Mutating an antibody Fv against a bacterial rhodanese domain-containing protein

The target was a bacterial rhodanese domain-containing protein: MYEITPAEAKARLEAGEAKLIDVRERVEWETARIEGSELVPMGDLRQELQRLEALAEESLLVIVCHHGVRSLRVVNWLRSQGVDNCVSMAGGIERWSTQVDAAVPRY

The starting Fv, numbered sequentially along each chain, was: VH: EVQLQESGPGLVKPGGSLSLSCAASGFTNDLTIFSWVRQTPERGLEWVAYIFIFFDETYAPSTVKGRFTVSRDNAKNTLYLQMNSLTSEDTAVYYCAALDFEPESGFRYWGQGTLVTVSS VL: DIQMTQSPASLSASVGDRVTITCRASENVDGVLAWYQQKPGKSPKLLVYNAFELHEGVPSRFSGSGSGTDFSLTISSLQPEDFATYYCQHYGDNPATFGSGTKLEIK

Folding the sequences together gives this model.
């Protein structure tokens, strides 16, 4: 499975079974973000690959962006590089805000 | 200024092959998806291939899988669409189009289009 | 594959009219939906992305709306330059697909 729903992602994060990686740009992060997520802009992913691989050995990486477009591309790429323990959060932060936590602003 | 320019028109016989090119200029980063989209009056717009430059990821949908391949020449900022085993159903105007993530949008940039005719 | 069903296939309207064109996806596209305008002999032009966000330079009489599977493009007061063919498209997953188009004609 390449995707996970926001509700399932929340459950995994609350259980300590996953880490949330936000691949948006910093200006988007400063506008709205999910508490506890780590910002790794998509353009930095090549230099962060070894670290993300190590994190994926310990936890499911949930990759998130605004609507799920960027994050799905990132999961495809991570898996092509041998990092298999990753999924994209379907609908991104937009769906998270509307379905999971209305305190996260929409923009 | 961002620009996309397809190669000139092509005429090919059924069963033949043709390579289209798209010269891309003015892009300031490699977080860009380039796509080939074709159009006919009967079927409208149909997405037929893409490449995401940053990850060197390519895709072609099942309608053209195995026959169409997208590639790029990094040195020339040029994208190619290789089309094989062509039939009259492949006659269309072919556009090069691009989407970037600064911030995310739909396909913001389009070339002028080039006509491919597959005919005896 | 996600199918995009666009309606009507054509419509006639007068300058000043309010026009609404609809687009239905065969499954939830998470708002990753764009609208394009195309005039004869020209390339498509992006109008709206992410269902409701106006692309730079697009007049404010254009608006997008909808969620889930049902989306609309509205032109609040039709201008002479708005007579064209309009396409919707989802672009969040592979393959990205276009609607069949709506031709908007004068009168």
């Amino acid at each position: 499975m390449y995707e996970i729903t926001p509700a399932e992602a929340k459950a995994r994060l609350e259980a300590g079974e996953a880490k949330l990686i936000d691949v948006r740009e910093r200006v988007e992060w400063e506008t709205a973000r999910i508490e506890g997520s780590e910002l790794v802009p998509m353009g930095d992913l090549r230099q962060e690959l070894q670290r993300l691989e190590a994190l994926a050995e310990e936890s499911l990486l949930v990759i998130v962006c605004h609507h799920g477009v960027r994050s799905l591309r990132v999961v495809n790429w991570l898996r092509s590089q041998g990092v298999d323990n990753c999924v994209s959060m379907a609908g991104g932060i937009e769906r998270w805000s509307t379905q999971v936590d209305a305190a996260v602003p929409r923009y | 200024e961002v620009q996309l320019q397809e190669s000139g028109p092509g005429l090919v016989k059924p069963g033949g092959s043709l390579s289209l090119s798209c010269a891309a200029s003015g892009f300031t980063n490699d977080l860009t998806i380039f796509s080939w989209v074709r159009q006919t009056p009967e079927r409208g717009l149909e997405w037929v291939a893409y490449i995401f430059i940053f990850f060197d990821e390519t895709y072609a949908p099942s309608t053209v899988k195995g026959r169409f391949t997208v590639s790029r020449d990094n040195a020339k900022n040029t994208l190619y669409l290789q089309m094989n085993s062509l039939t009259s159903e492949d006659t269309a105007v072919y556009y090069c189009a691009a989407l970037d993530f600064e911030p995310e949008s739909g396909f913001r940039y389009w070339g002028q289009g080039t006509l491919v005719t597959v005919s005896s | 594959d996600i199918q995009m069903t666009q309606s009507p296939a054509s419509l006639s309207a007068s300058v000043g009219d309010r026009v609404t064109i609809t687009c239905r996806a065969s499954e939830n596209v998470d708002g990753v939906l764009a609208w394009y305008q195309q005039k004869p002999g020209k390339s498509p032009k992006l109008l709206v992305y992410n269902a409701f966000e106006l692309h730079e330079g697009v007049p404010s009489r254009f608006s997008g709306s909808g969620s889930g599977t049902d989306f609309s493009l509205t032109i609040s007061s039709l201008q002479p330059e708005d007579f064209a063919t309009y396409y919707c498209q989802h672009y969040g997953d592979n393959p990205a697909t276009f609607g069949s188009g709506t031709k908007l004609e004068i009168k």

Every structure here was computed, and the effect of each mutation was inferred from a predicted complex rather than measured.

1. Light-chain Y91F was predicted to be harmful and was not kept. The tyrosine, in CDR-L3, only grazed target V69, and the phenylalanine made similarly faint contact with V69 and R73. The larger change was in CDR-H3, where heavy-chain F101 came away from target M42, V69 and R70, while heavy-chain E102 paired with R70 but approached the like charge of target E28. The hydroxyl may have helped to position the neighbouring loop.

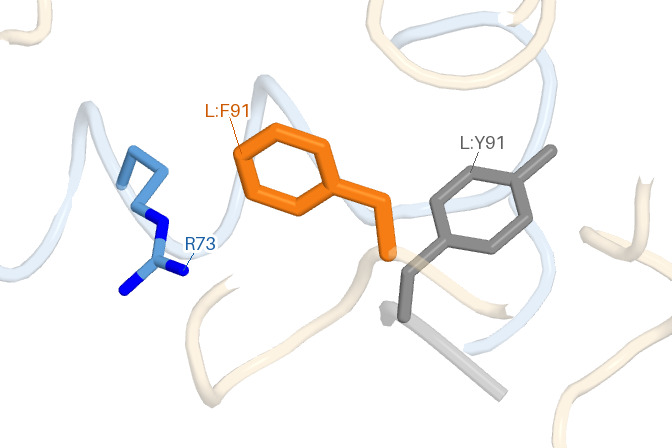
Light-chain Y91F is shown near target R73, with the old side chain in gray, the new one in orange and the target's residues in blue. The close-ups each come from a single predicted structure, whose polar contacts are dashed; a bond that most other predictions lack is treated as absent in the text.

2. Heavy-chain Y50T/F52Y left predicted affinity about the same, so the starting design stayed. In CDR-H2, the short threonine gave up the marginal contact of Y50 with target R73. Position 52, which had rested against target M42 and R73, kept only R73 but now hydrogen-bonded to it, and heavy-chain F101 reached the same arginine. The gains and losses may have cancelled.

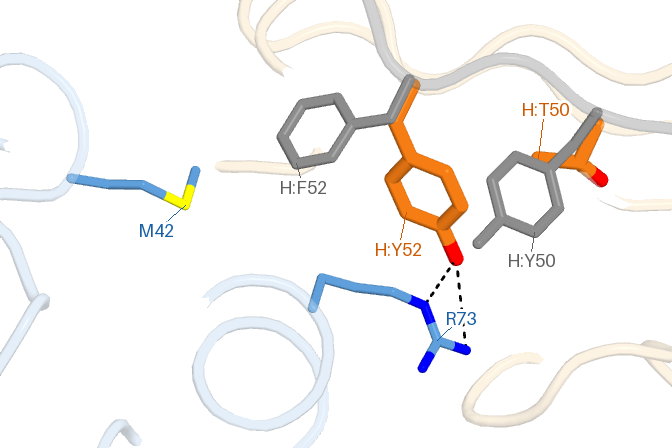
Heavy-chain Y50T/F52Y is shown with target M42 and R73.

3. With heavy-chain E57Y/E104Q, predicted affinity fell sharply. E57 in CDR-H2 had formed a salt bridge with target R73 and a hydrogen bond to N76, while E104 in CDR-H3 had paired with target R70. The mutant could not be placed on the target with confidence, so its contacts were unknown. Removing two negative charges opposite these arginines was a plausible cause, but neither mutation could be blamed individually.

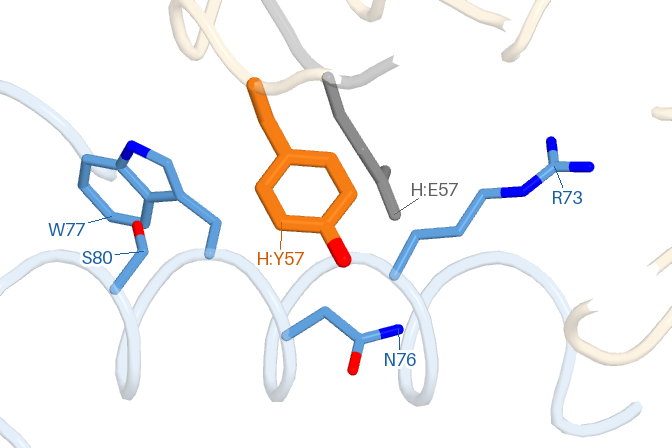
Heavy-chain E57Y is shown with target R73, N76, W77 and S80.

4. The light-chain D93Y mutant was expected to be a stronger binder and became the best design so far. The aspartate in CDR-L3 had sat close to target E3, acid against acid. Tyrosine hydrogen-bonded to that glutamate and lay against both E3 and L72, probably replacing a repulsion with favorable polar and nonpolar contacts. Heavy-chain I33 and F101 also settled against target R73.

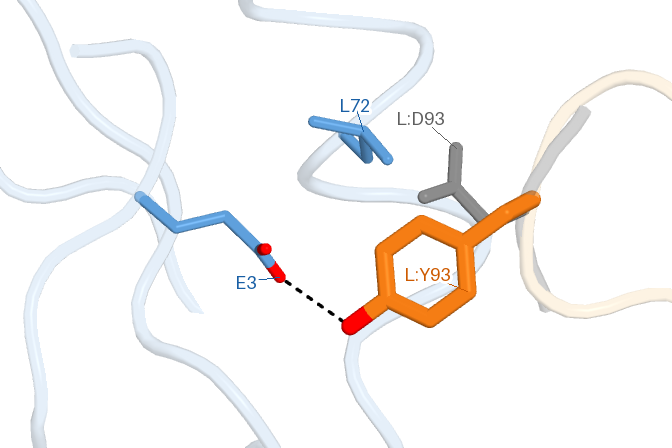
Light-chain D93Y is shown with target E3 and L72.

5. Added to that design, heavy-chain F55Y was expected to reduce affinity greatly. The CDR-H2 phenylalanine had nestled among target M42, R73, V74 and W77. Tyrosine kept all these neighbours and added a hydrogen bond to the M42 backbone, so the contacts alone did not explain the loss. Perhaps burying a hydroxyl in this largely nonpolar site cost more than the bond returned.

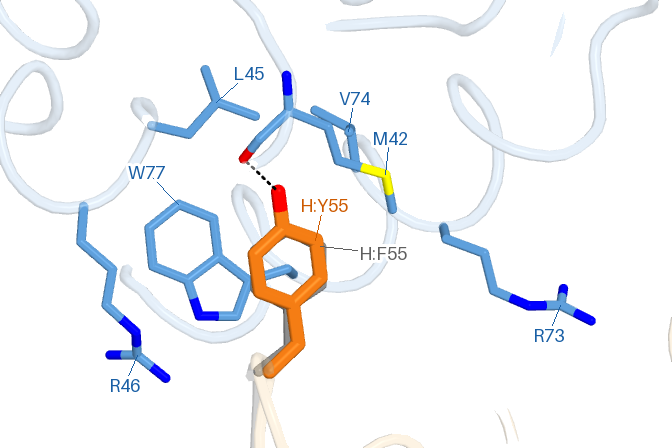
Heavy-chain F55Y is shown among target M42, L45, R46, R73, V74 and W77.

6. Heavy-chain I33V/F55N was predicted to be very harmful, and no reliable arrangement of the complex emerged. Valine shortened the CDR-H1 side chain that had leaned on target R73, and asparagine put a small polar amide in place of the ring that had met M42, R73, V74 and W77. Losing the ring was the more drastic chemical change, although the two effects were not separated.

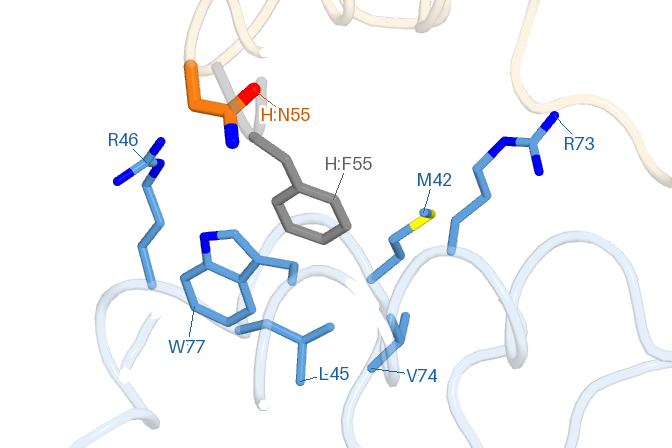
Heavy-chain F55N, laid onto the earlier design's pose, is shown with target M42, L45, R46, R73, V74 and W77.

7. Light-chain Y91F, this time alongside D93Y, made predicted affinity fall steeply. Either ring only brushed target V69, and the differences again lay elsewhere. Light-chain Y93 lost its hydrogen bond to target E3 while gaining a backbone hydrogen bond to R73, and heavy-chain I33 and F101 withdrew from R73. Losses in both backgrounds suggested that the Y91 hydroxyl supported the interface indirectly.

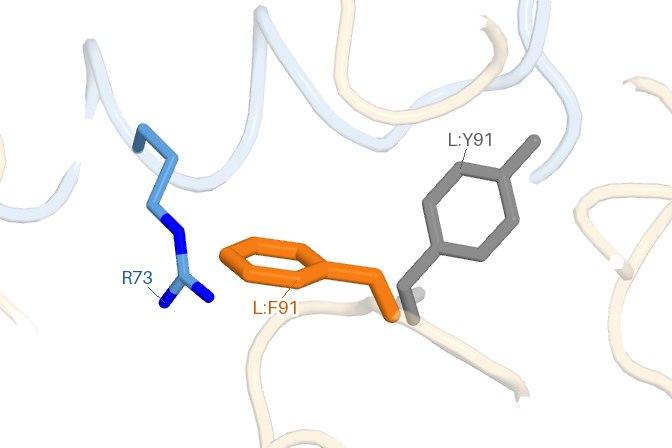
Light-chain Y91F is shown beside target R73.

8. The light-chain N28L mutant was expected to be a weaker binder. This CDR-L1 position lay at the fringe of the interface, where asparagine and leucine alike scarcely reached target R95. No other contact changed, so the interface offered no clear explanation.

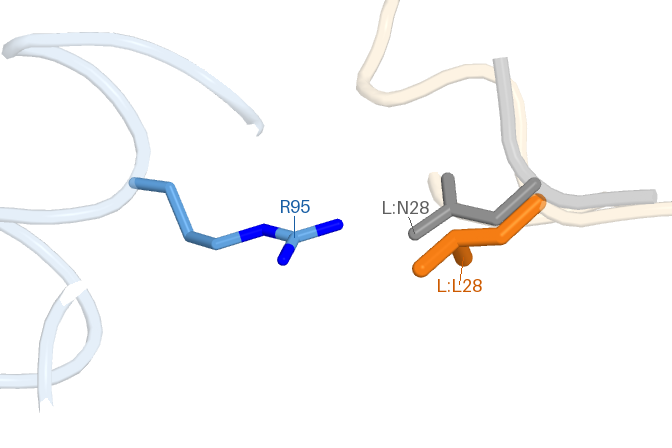
Light-chain N28L is shown with target R95.

9. Heavy-chain F54L/P103T brought a large fall in predicted affinity. F54 in CDR-H2 had lain against target G43 and R46, with a backbone hydrogen bond to R46, whereas leucine touched M42 and G43 and lacked that bond. In CDR-H3, threonine lost the proline's glancing contact with target E28. Heavy-chain E104 also gained contact with target H67 as light-chain V32 lost it. Either mutation could have driven this rearrangement.

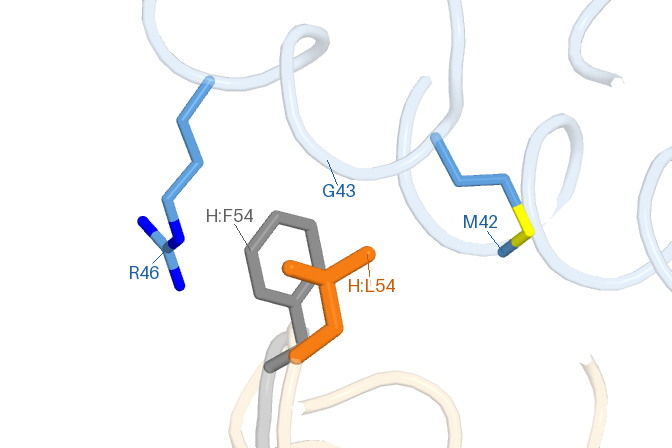
Heavy-chain F54L is shown with target M42, G43 and R46.

10. Heavy-chain F101I with light-chain G92K was expected to enhance affinity, and both joined D93Y in the best design so far. F101 had spanned target M42, V69, R70 and R73, while the smaller isoleucine kept only M42. In CDR-L3, G92 had skimmed target V69 and L72, and the lysine now sat near the like charge of target R95. Neither change looked favorable locally, but heavy-chain Y50 gained a hydrogen bond and heavy-chain E57 a salt bridge to target R73, as light-chain N94 lost its hydrogen bond there. Better pairing of R73 may have accounted for the gain, which could not be assigned to either mutation alone.

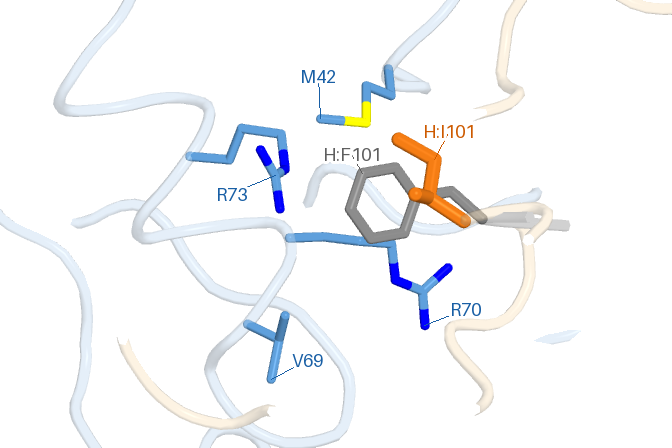
Heavy-chain F101I is shown with target M42, V69, R70 and R73.

11. Heavy-chain I53E was predicted to be harmless, but offered no gain and was not carried forward. Although it lay between contacting residues in CDR-H2, position 53 made no lasting contact with the target as either isoleucine or glutamate. That was probably why it tolerated a charge.

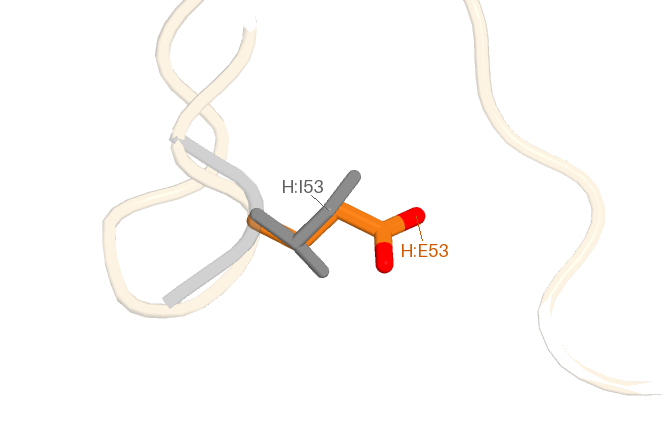
Heavy-chain I53E is shown, with no target residue close enough to be drawn.

12. Heavy-chain E102G left predicted affinity essentially unchanged and was not retained. The CDR-H3 glutamate had mixed surroundings, forming a salt bridge with target R70 while lying near the acidic E25 and E28. Glycine removed attraction and repulsion together, which may have evened out. Heavy-chain P103 moved against target E25 and E28, and heavy-chain E104 lost its own salt bridge to R70, suggesting that charge pairing with this arginine was dispensable here.

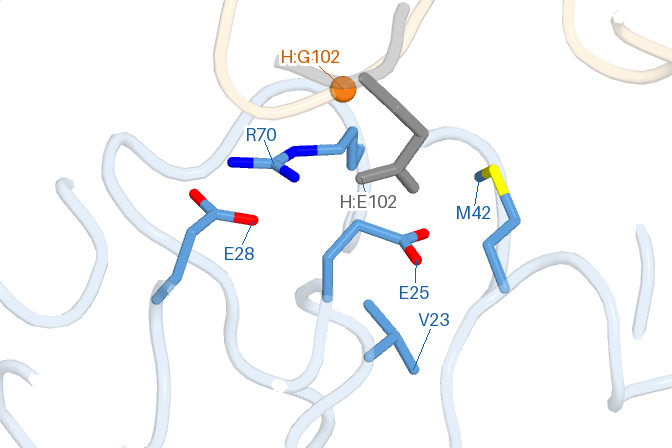
Heavy-chain E102G is shown with target V23, E25, E28, M42 and R70.

13. Combining heavy-chain F55L with light-chain N94I lowered predicted affinity. Leucine still met target M42, R73 and W77 but no longer reached V74. In CDR-L3, where N94 had no persistent target contact, isoleucine came against R73, and the salt bridge from heavy-chain E57 to that arginine disappeared. Poorer filling at position 55 or the lost charge pair could have outweighed a new salt bridge between light-chain K92 and target E3.

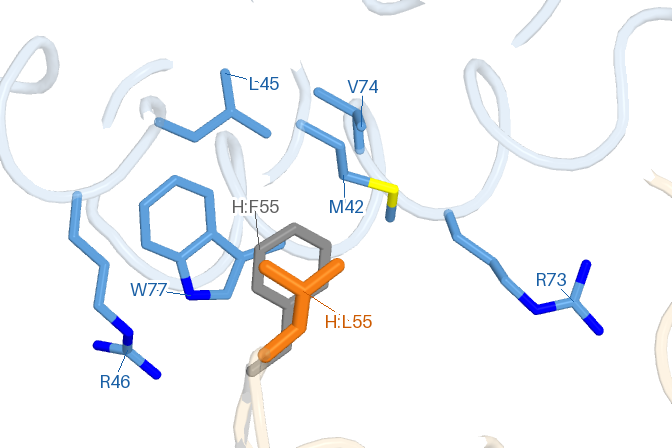
Heavy-chain F55L is shown with target M42, L45, R46, R73, V74 and W77.

14. The heavy-chain F55L/E57M mutant was expected to be a much weaker binder. Of the phenylalanine's target neighbours, leucine retained only W77, to which it also made a backbone hydrogen bond. Methionine lay along target N76 and W77 but had no charge to pair with R73. CDR-H2 seemed to have loosened its nonpolar and electrostatic holds at once.

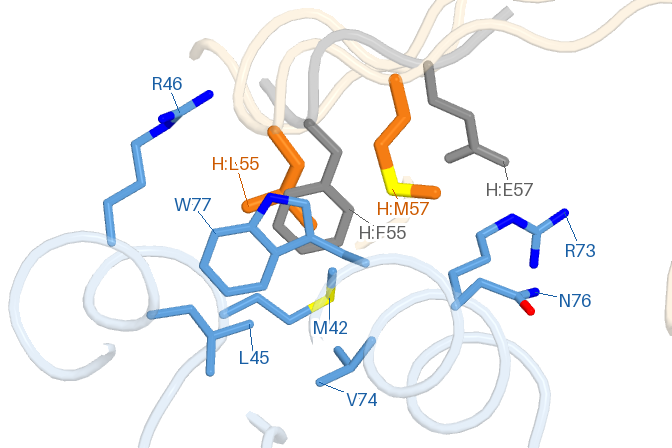
Heavy-chain F55L/E57M is shown with target M42, L45, R46, R73, V74, N76 and W77.

15. Heavy-chain F54L/F55L was predicted to be harmful. L54 preserved the contacts that F54 made in this background, touching target M42 and G43 and keeping the backbone hydrogen bond to R46. L55 held on to target M42, R73 and W77 but again missed V74. That hinted at position 55, though leucine might have filled either site less well than a ring.

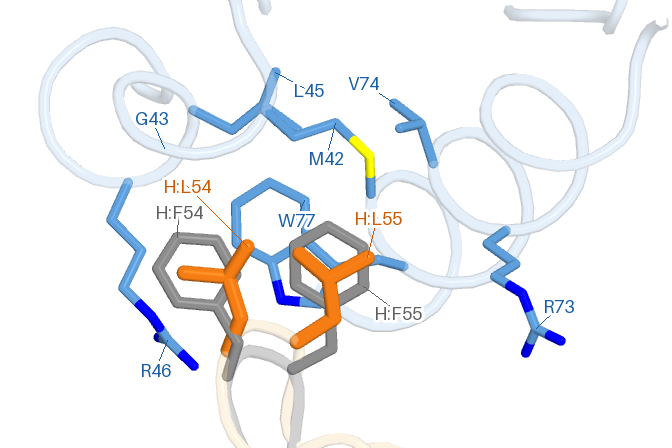
Heavy-chain F54L/F55L is shown with target M42, G43, L45, R46, R73, V74 and W77.

16. Heavy-chain F55L/I101L was expected to reduce affinity. L101 added a contact with target R70 to the one with M42, but L55 touched only W77. F55L was never tried alone, yet every mutant carrying it lost contact with target V74 and fared worse, consistent with leucine fitting this site poorly.

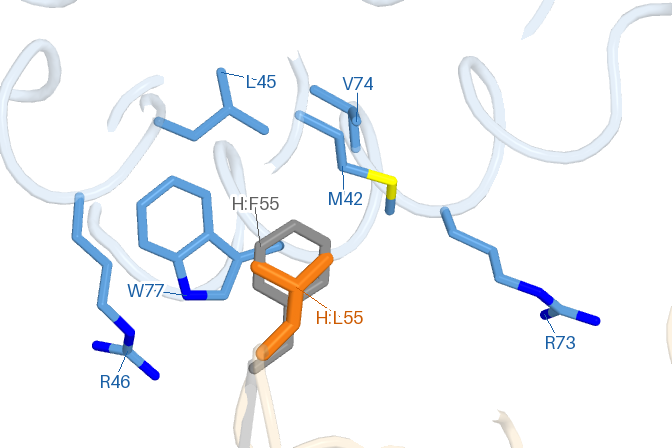
Heavy-chain F55L is shown among target M42, L45, R46, R73, V74 and W77.

The best design overall carried heavy-chain F101I and light-chain G92K/D93Y. Its interface was modelled with confidence, and it was expected to be a far stronger binder than the starting Fv.

Its sequence was: VH: EVQLQESGPGLVKPGGSLSLSCAASGFTNDLTIFSWVRQTPERGLEWVAYIFIFFDETYAPSTVKGRFTVSRDNAKNTLYLQMNSLTSEDTAVYYCAALDIEPESGFRYWGQGTLVTVSS VL: DIQMTQSPASLSASVGDRVTITCRASENVDGVLAWYQQKPGKSPKLLVYNAFELHEGVPSRFSGSGSGTDFSLTISSLQPEDFATYYCQHYKYNPATFGSGTKLEIK

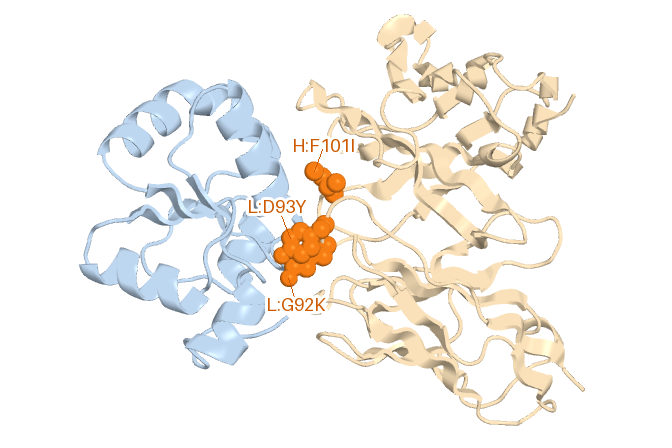
The whole final complex is shown with the target in pale blue, the binder in pale orange and the side chains that differ from the start as orange spheres.

The predictions favored an interface built around CDR-H2, with heavy-chain F55 set among target M42, R73, V74 and W77. A plain phenyl ring suited that site best: tyrosine alone was very harmful to predicted affinity, and every combination containing leucine or asparagine lost ground. Beside it, heavy-chain F54 covered target M42 and G43, and heavy-chain D56 paired with target R46. Target R73 appeared to want both an acid, supplied by heavy-chain E57, and the nonpolar and hydrogen-bonding surroundings of heavy-chain I33, Y50 and F52. Both mutants lacking E57 did very poorly, although each carried another mutation.

In the light chain, the clearest predicted preference was for tyrosine over aspartate at position 93, facing target E3 and L72. Light-chain D30 and V32 completed that side, meeting target R95 and the H67 and V69 patch respectively, but were never varied. Light-chain K92 and heavy-chain I101 were favored as a pair, while heavy-chain positions 53 and 102 tolerated the changes tried. The predictions argued against placing an acid beside target E3, making heavy-chain position 55 smaller or more polar, or assuming that light-chain Y91 and N28 were free to change because they hardly met the target.